The starting design was a helical minibinder of 79 residues, modelled with its first and third helices lying against a largely helical face of the target, a DUF1330 domain-containing protein.

Target sequence: MLYITQLIYLKPGQEAIFDEFEAVAIPGIARYNGRMLFRLRPGSAADFIENQIEQPYEIHLVEFASDLDFQNFMQDEERKRFLHLKEQSIQSVVLIKGTKL

Starting design: SFYDIIKAFVKDEKLAKKLMSGFDKAIEKIRKKYEGQGEEGEDKARAEIERVMIAIMSFIFENPLNEKEVDKFVKKLAQ

This is the structural model for those sequences.
Amino acid sequence: MLYITQLIYLKPGQEAIFDEFEAVAIPGIARYNGRMLFRLRPGSAADFIENQIEQPYEIHLVEFASDLDFQNFMQDEERKRFLHLKEQSIQSVVLIKGTKL
Amino acid sequence: SFYDIIKAFVKDEKLAKKLMSGFDKAIEKIRKKYEGQGEEGEDKARAEIERVMIAIMSFIFENPLNEKEVDKFVKKLAQ
Repeated sequence: MLYITQLIYLKPGQEAIFDEFEAVAIPGIARYNGRMLFRLRPGSAADFIENQIEQPYEIHLVEFASDLDFQNFMQDEERKRFLHLKEQSIQSVVLIKGTKL
Repeated sequence: SFYDIIKAFVKDEKLAKKLMSGFDKAIEKIRKKYEGQGEEGEDKARAEIERVMIAIMSFIFENPLNEKEVDKFVKKLAQ
């Protein structure tokens, strides 16, 4: 089981475009043996007990049955058709791959 | 726009318009639900609107696109 954590940072004012990209991309996770475990939009700095990073707009935890499934998700044709929405809306992503201990 | 995304996957214009009409009605209900709740209400409304967008795209990807199935799905959105 592969776990993917993403810290997502948006370009200013591009929240609506990001939501459109997510509407295309997120349904694809299940088609590649994955599951969205949670999506979190931190509301304010007070939501963080300790924090030394720029506050992300959204935090995802996703699981895939394998790294191959994750790689196939990244190459999904529906997702690829709308990568320009990702490029327009997302400033940067911190992506962490891991396994459950 | 979200309608442009719908049209990219739903070639039957009548069905695409039905899905977009269902989306618009769901958004109107969501915005009314959180009306007058300040920034917190606006954030909740945006999150619910996105979940409706995901539900519509999941329907488009997972189901036959005909009038019967679209009408059934749009009724479900209204609930």

All structures and outcomes described here were predicted by computation and assessed at the interface, and none was measured.

On the binder's first helix, Ile5 and Phe9 shared the target's Phe82, while Phe2 and Ala8 made backbone hydrogen bonds with target Glu20 and Arg81, respectively. On the third helix, Met53, Ile54 and Met57 gathered around target Ala23, and Phe61 reached target Pro27, Arg31 and Glu78. Beside this nonpolar patch, binder Glu50 faced a cluster of acidic and basic side chains. Each design below was built on the best one so far, called the working design, and replacements were kept only when they improved on it.

The first design, Ile5Val + Phe9Tyr, altered the first helix, where Ile5 had touched target Glu20, Val24 and Phe82, and Phe9 had touched target Glu78 and Phe82. When the pair was introduced, the predicted verdict for binding was impairment. The binder could not be placed reliably. A shorter side chain or an added hydroxyl may have disturbed the fit around target Phe82, but the effects could not be separated.

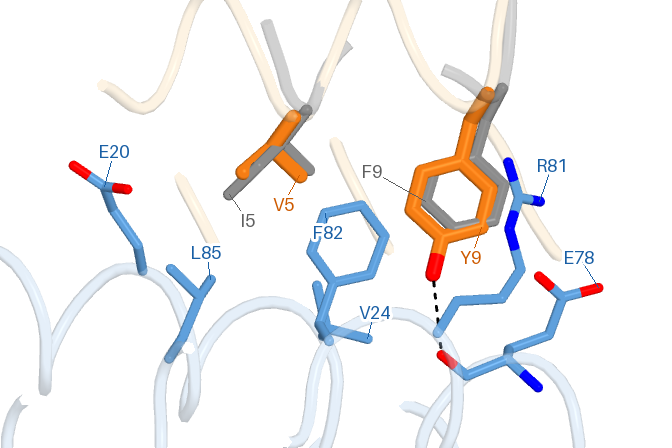
Ile5Val + Phe9Tyr near target Glu20, Val24, Glu78 and Phe82, with old side chains in gray, new ones in orange and target residues in blue. Throughout, dashed lines are the polar contacts of just the one model drawn; the text counts only contacts that most of the models share.

Met57Asn put a short amide on the third helix, where methionine had rested against target Ala23. With it, the modelled binder appeared to bind less tightly. Its position on the target was uncertain, though asparagine plausibly made a poor partner for the alanine's methyl group.

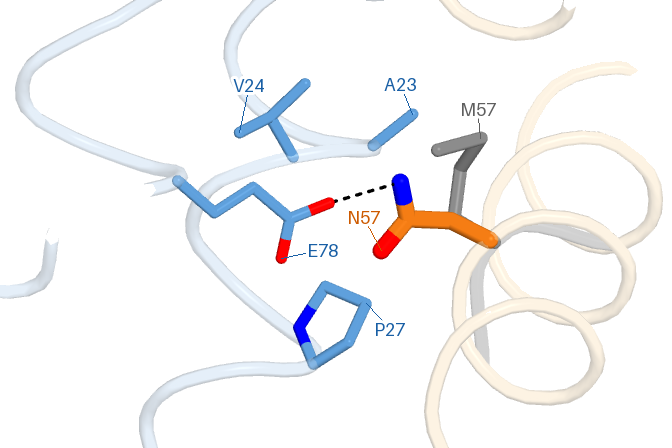
Met57Asn beside target Ala23, Val24, Pro27 and Glu78.

Met57Asp offered a carboxylate to the same contact with target Ala23. The predicted call was a large reduction in binding, again without a dependable structure. Stripping water from a charge generally costs more than stripping it from an amide, which may be why aspartate fared worse than asparagine.

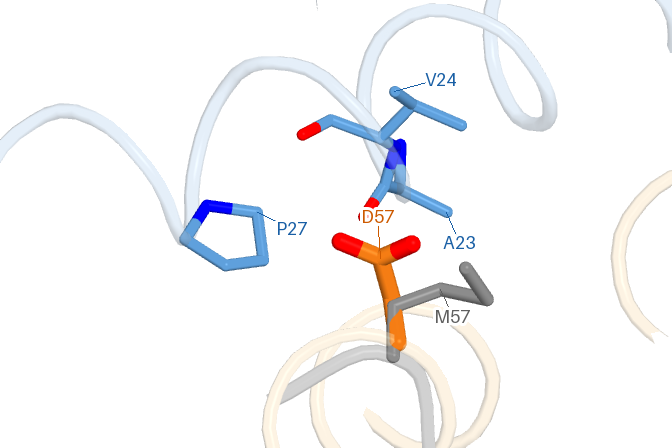
Met57Asp laid onto the earlier design's pose, with target Ala23, Val24 and Pro27.

Asp43Arg reversed a charge on the third helix, at a residue that had made no lasting contact with the target. What happened to predicted binding was that it rose sharply, and this became the working design. Arg43 reached Gly43 in a target loop, while binder Phe61 lost its contact with target Arg31. The longer side chain probably extended the interface, and removing an acid may also have suited a site rich in carboxylates.

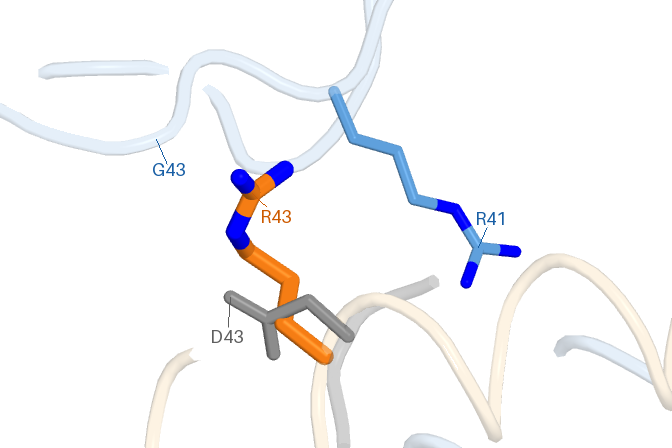
Asp43Arg with target Arg41 and Gly43.

Arg51Asn changed another third-helix residue with no regular partner on the target. By prediction, it made a looser binder than the working design. Asn51 did gain a hydrogen bond to target Arg39, so the contacts did not explain the result. Asparagine's low preference for helices was one possible cause.

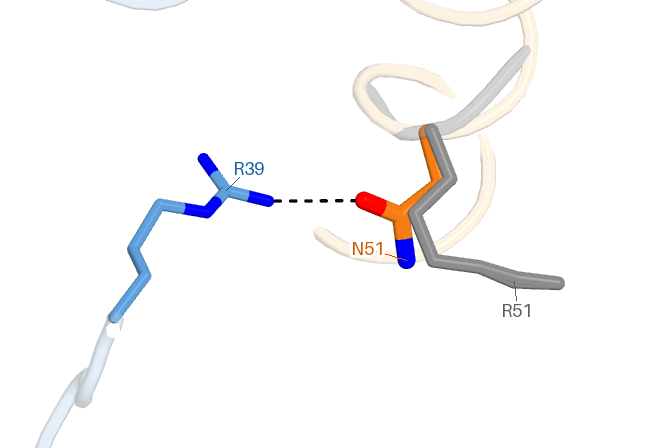
Arg51Asn with target Arg39.

Glu50Arg acted on the charged cluster. The binder's glutamate had formed salt bridges with target Arg39 and Arg41, but had also lain against target Asp19 and Glu22 and near Glu58, all of like charge. The computed consequence was that binding worsened greatly. No trustworthy arrangement emerged, but arginine presumably exchanged the salt bridges for repulsion and added bulk as well.

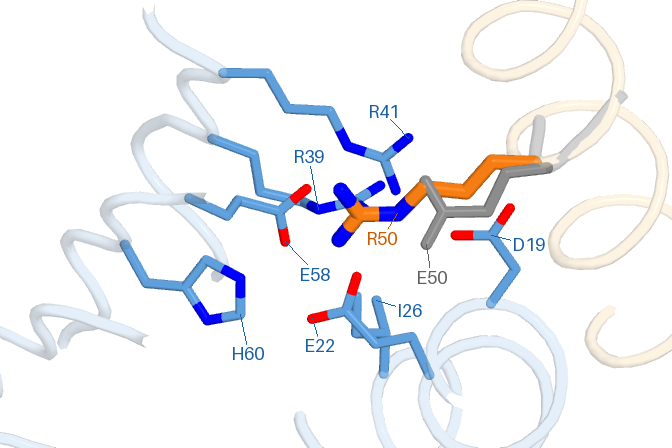
Glu50Arg laid onto the earlier design's pose, among target Asp19, Glu22, Arg39, Arg41 and Glu58.

Phe9His + Ser58Val replaced the ring that met target Glu78 and Phe82, along with a serine that only grazed target Pro27. Once both were introduced, the predicted verdict was severe impairment, and the binding geometry was unresolved. The more polar histidine may have suited target Phe82 poorly, although the valine could equally have contributed.

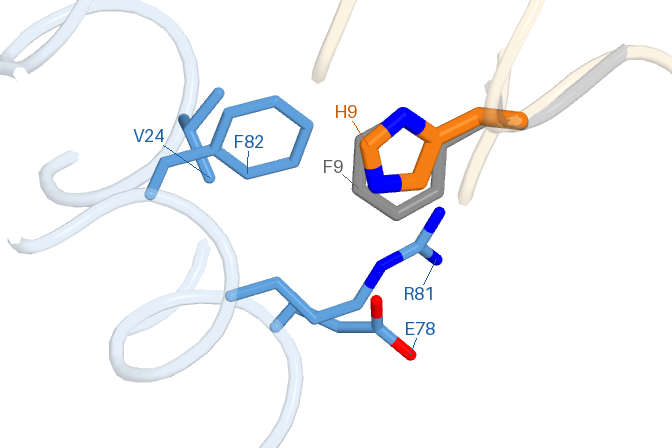
Phe9His laid onto the earlier design's pose, near target Val24, Glu78, Arg81 and Phe82.

Arg46Tyr + Glu50Tyr brought aromatic rings to the third helix. Arg46 had leaned on target Glu15, and Glu50 had paired with target Arg39 and Arg41. With these replacements, the binder was expected to hold the target far less tightly. There was no credible placement to inspect, so lost salt bridges and crowding remained only possible reasons.

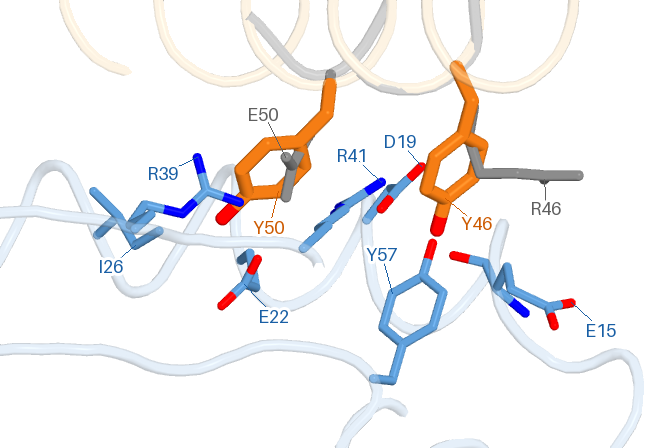
Arg46Tyr + Glu50Tyr laid onto the earlier design's pose, with target Glu15, Asp19, Glu22, Arg39 and Arg41.

Ile5Leu moved the branch point of the side chain that sat against target Glu20, Val24 and Phe82. The predicted call was essentially no change in binding, and isoleucine stayed. Leucine touched the same residues, suggesting that this spot accepted either shape of a branched hydrocarbon of that size.

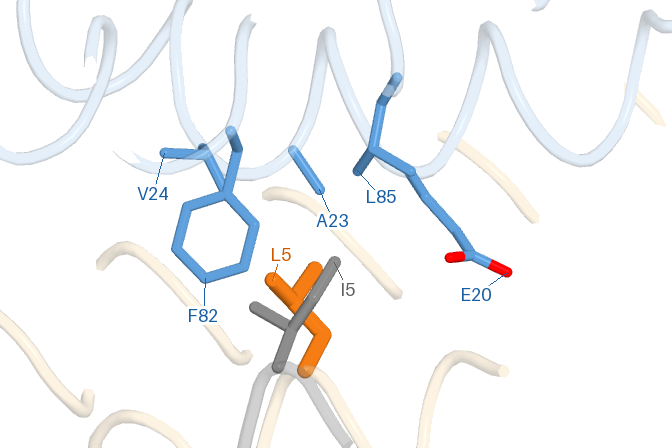
Ile5Leu against target Glu20, Val24 and Phe82.

Phe9Tyr + Arg43Glu added a hydroxyl to the ring beside target Glu78 and Phe82, and put an acid where arginine had reached target Gly43. Computed binding went down steeply. Tyr9 kept the ring's contacts and gained a hydrogen bond to the backbone of target Glu78, but Glu43 found no stable partner, and binder Ile54 lost touch with target Ile26. Given the earlier effect of Asp43Arg alone, the return to an acid was a likely contributor, though this pair did not isolate it.

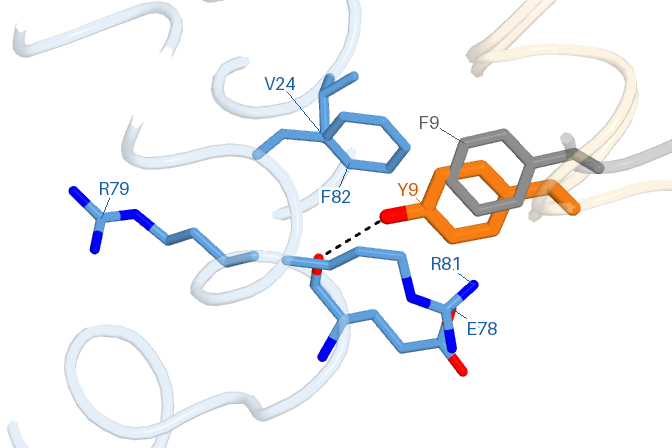
Phe9Tyr with target Val24, Glu78, Arg81 and Phe82.

Met57Gly removed the side chain that had covered target Ala23. This was predicted to make a much looser binder than the working design. Gly57 scarcely reached target Ala23 and Pro27, and binder Ile54 also came away from that alanine. As with asparagine and aspartate, lost nonpolar cover seemed the likely cause, and glycine may have weakened the helix too.

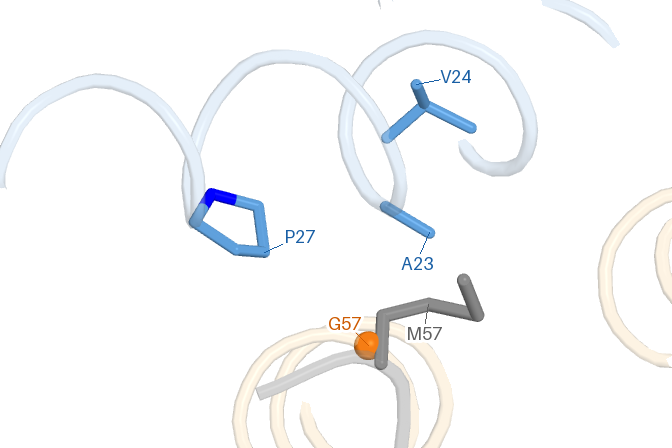
Met57Gly opposite target Ala23, Val24 and Pro27.

In Phe2Leu + Glu50Tyr, the outgoing phenylalanine had made a backbone hydrogen bond with target Glu20, and the glutamate had bridged target Arg39 and Arg41. The modelled consequence was far worse binding, with no settled position for the binder. Both designs carrying Tyr50 had now fared badly, which cast suspicion on a large ring there, although each included another replacement.

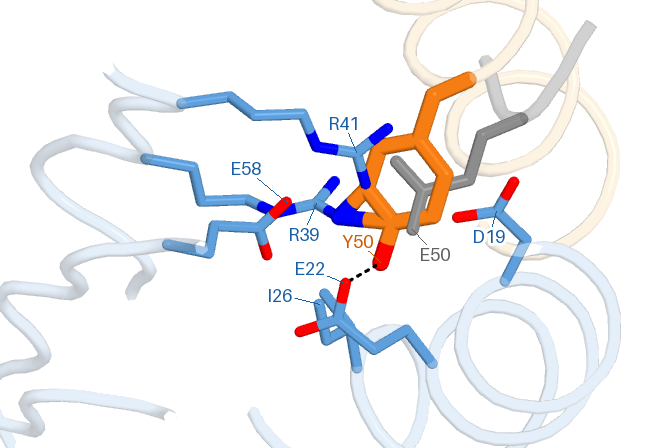
Glu50Tyr among target Asp19, Glu22, Arg39, Arg41 and Glu58.

Ile5Met placed an unbranched chain where isoleucine had met target Glu20, Val24 and Phe82. When it was introduced, the verdict for predicted binding was a large impairment. Methionine kept the same neighbours, so the contacts gave no explanation. Its greater flexibility may have made it costlier to fix in place than isoleucine or leucine.

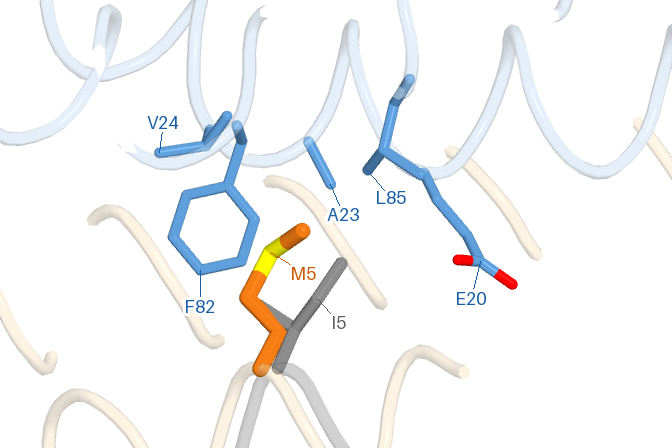
Ile5Met against target Glu20, Val24 and Phe82.

Ile5Glu + Ile54Tyr changed both contacting helices. Ile5 had lain against target Glu20, Val24 and Phe82, and Ile54 against target Ala23 and Ile26. With this pair, the modelled binder appeared to bind much less tightly and could not be positioned with any certainty. An acid beside target Glu20 and its nonpolar neighbours, or an oversized ring at binder position 54, could each have been responsible.

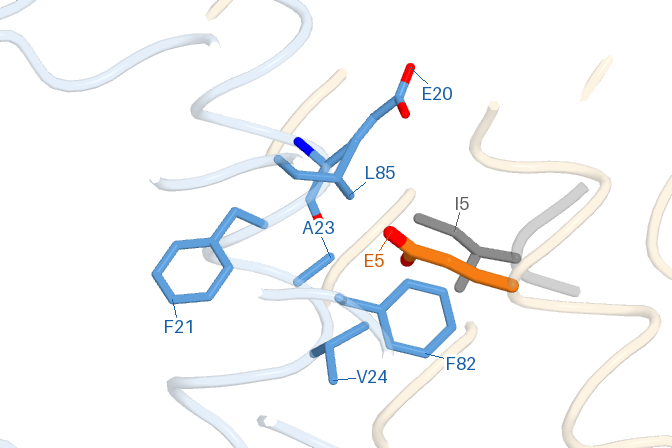
Ile5Glu near target Glu20, Phe21, Val24 and Phe82.

Glu50Gln kept the shape but removed the charge of the residue lying between the target's basic Arg39 and Arg41 and its acidic Asp19, Glu22 and Glu58. The predicted call was enhanced binding, and Gln50 joined Arg43 in the working design. Glutamine hydrogen-bonded to target Asp19, Glu22, Arg39 and Arg41. Because an amide both donates and accepts hydrogen bonds, it could probably engage both sides of the cluster without being repelled by either.

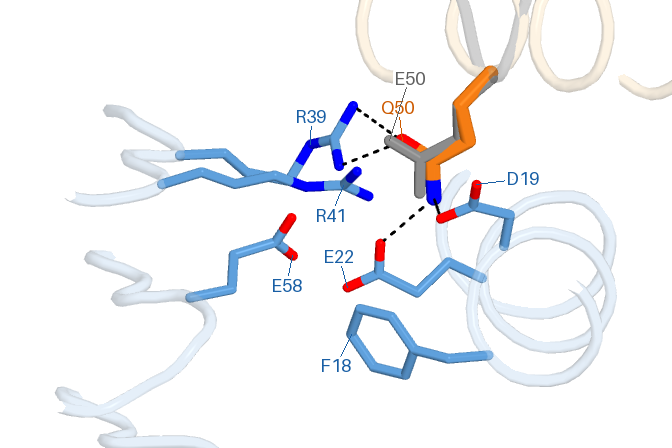
Glu50Gln among target Asp19, Glu22, Arg39, Arg41 and Glu58.

Gln50Lys put a positive charge in place of the amide that had bonded to those acids and arginines. Predicted binding fell a long way. Lys50 formed salt bridges with target Asp19 and Glu58, but sat close to target Arg41, as binder Arg46 now did too. Binder Phe9 and Phe61 gained contacts with target Arg81 and Arg31, respectively. Repulsion and the lost hydrogen bonds apparently outweighed these gains, in keeping with the result for arginine at this position.

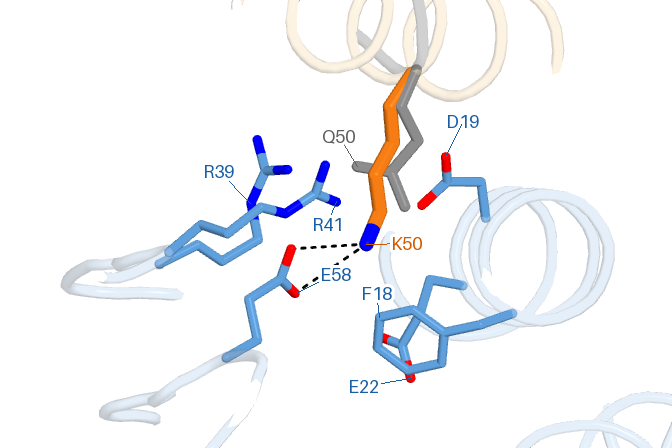
Gln50Lys among target Asp19, Glu22, Arg39, Arg41 and Glu58.

Arg46Glu + Ile54Met replaced the arginine resting on target Glu15 and the isoleucine touching target Ala23 and Ile26. Relative to the working design, the result was expected to be a far looser binder. The modelled complex was too uncertain to read. An acid facing target Glu15 and a more flexible chain on the nonpolar patch were both plausible liabilities.

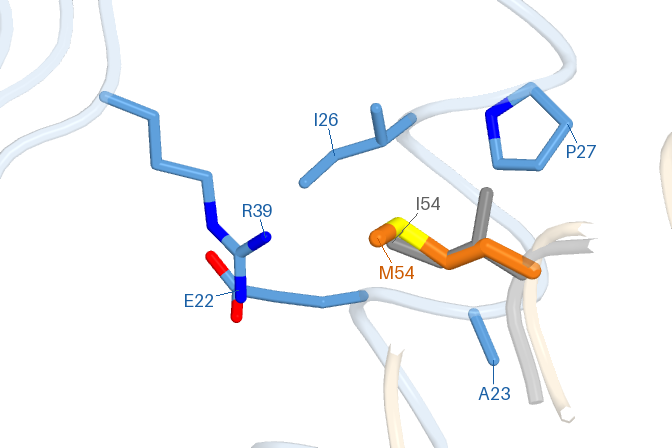
Ile54Met near target Ala23, Ile26 and Pro27.

Phe9Val + Gln50Ser shortened both the side chain that met target Glu78 and Phe82 and the one that hydrogen-bonded across the charged cluster. The computed consequence was that binding improved, and both entered the working design. Val9 retained only the contact with target Phe82, and Ser50 only the hydrogen bond to target Arg39. These sparser contacts did not account for the gain. Smaller side chains may have let the helices settle more comfortably, but neither replacement could be credited alone.

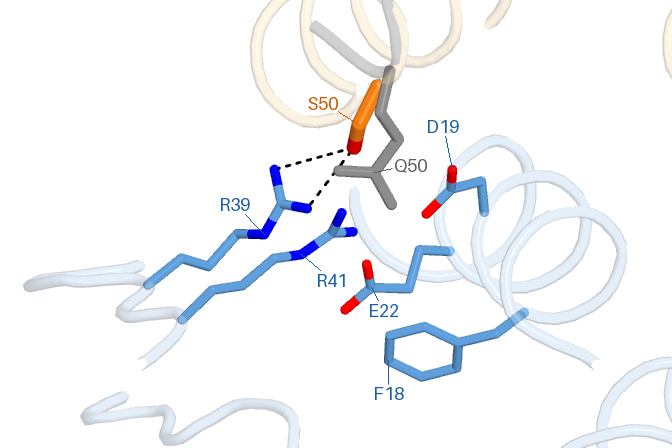
Gln50Ser with target Asp19, Glu22, Arg39 and Arg41.

Ile27Ala trimmed a residue on the binder's second helix that had no persistent contact with the target. When it was introduced, the predicted verdict was impairment. Ala27 likewise stayed clear of the target, but binder Met53 lost its contact with target Glu20. The isoleucine may have supported the fold that held the contacting helices in place.

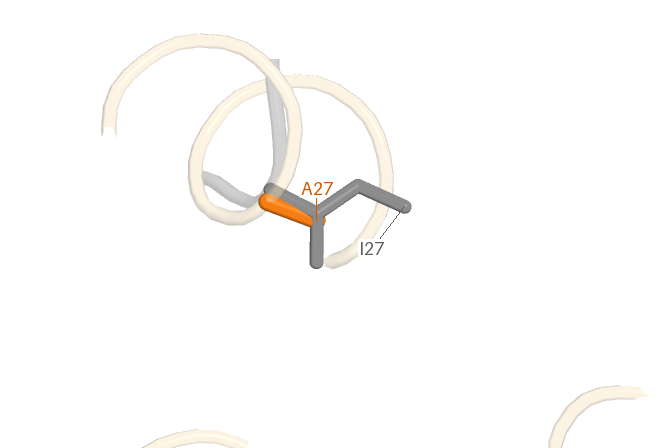
Ile27Ala, with no target residue close enough to be drawn.

The best design overall carried Phe9Val + Asp43Arg + Glu50Ser relative to the start. It was predicted to bind far better than the starting design, and its interface was modelled with confidence.

Final design: SFYDIIKAVVKDEKLAKKLMSGFDKAIEKIRKKYEGQGEEGERKARAEISRVMIAIMSFIFENPLNEKEVDKFVKKLAQ

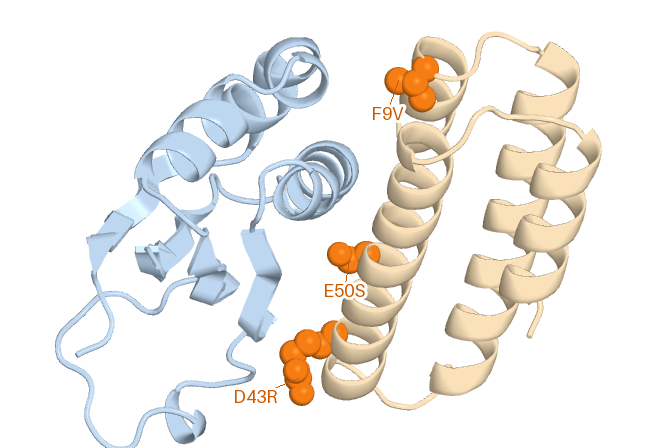
The whole final complex, with the target in pale blue, the binder in pale orange and the side chains that differ from the start as orange spheres.

Taken together, the predictions favored nonpolar cover for the target's Ala23, Val24, Ile26, Pro27 and Phe82. In the final binder this came mainly from Ile5 and Val9 on the first helix and Met53, Ile54, Met57 and Phe61 on the third, with Ser58 against target Pro27 and backbone hydrogen bonds at binder Phe2 and Ala8. Binder position 5 did best with isoleucine or leucine, position 57 preferred methionine to every alternative tried, and valine sufficed at position 9, at least alongside Ser50.

Toward the target's mixed charges, the predictions favored a neutral hydrogen-bonding residue at binder position 50, either glutamine or, together with Val9, serine. They also favored arginine at position 43, long enough to reach the target's loop, while binder Arg46 remained against target Glu15.

The choices to avoid, by the same predictions, were a charge at position 50 (especially a positive one), an acid at 43, methionine at 5, and glycine or a short polar side chain at 57. Tyrosine at 50 was suspect only on paired evidence. Binder Ile27 and Arg51 also appeared worth keeping, even though neither held a steady contact with the target.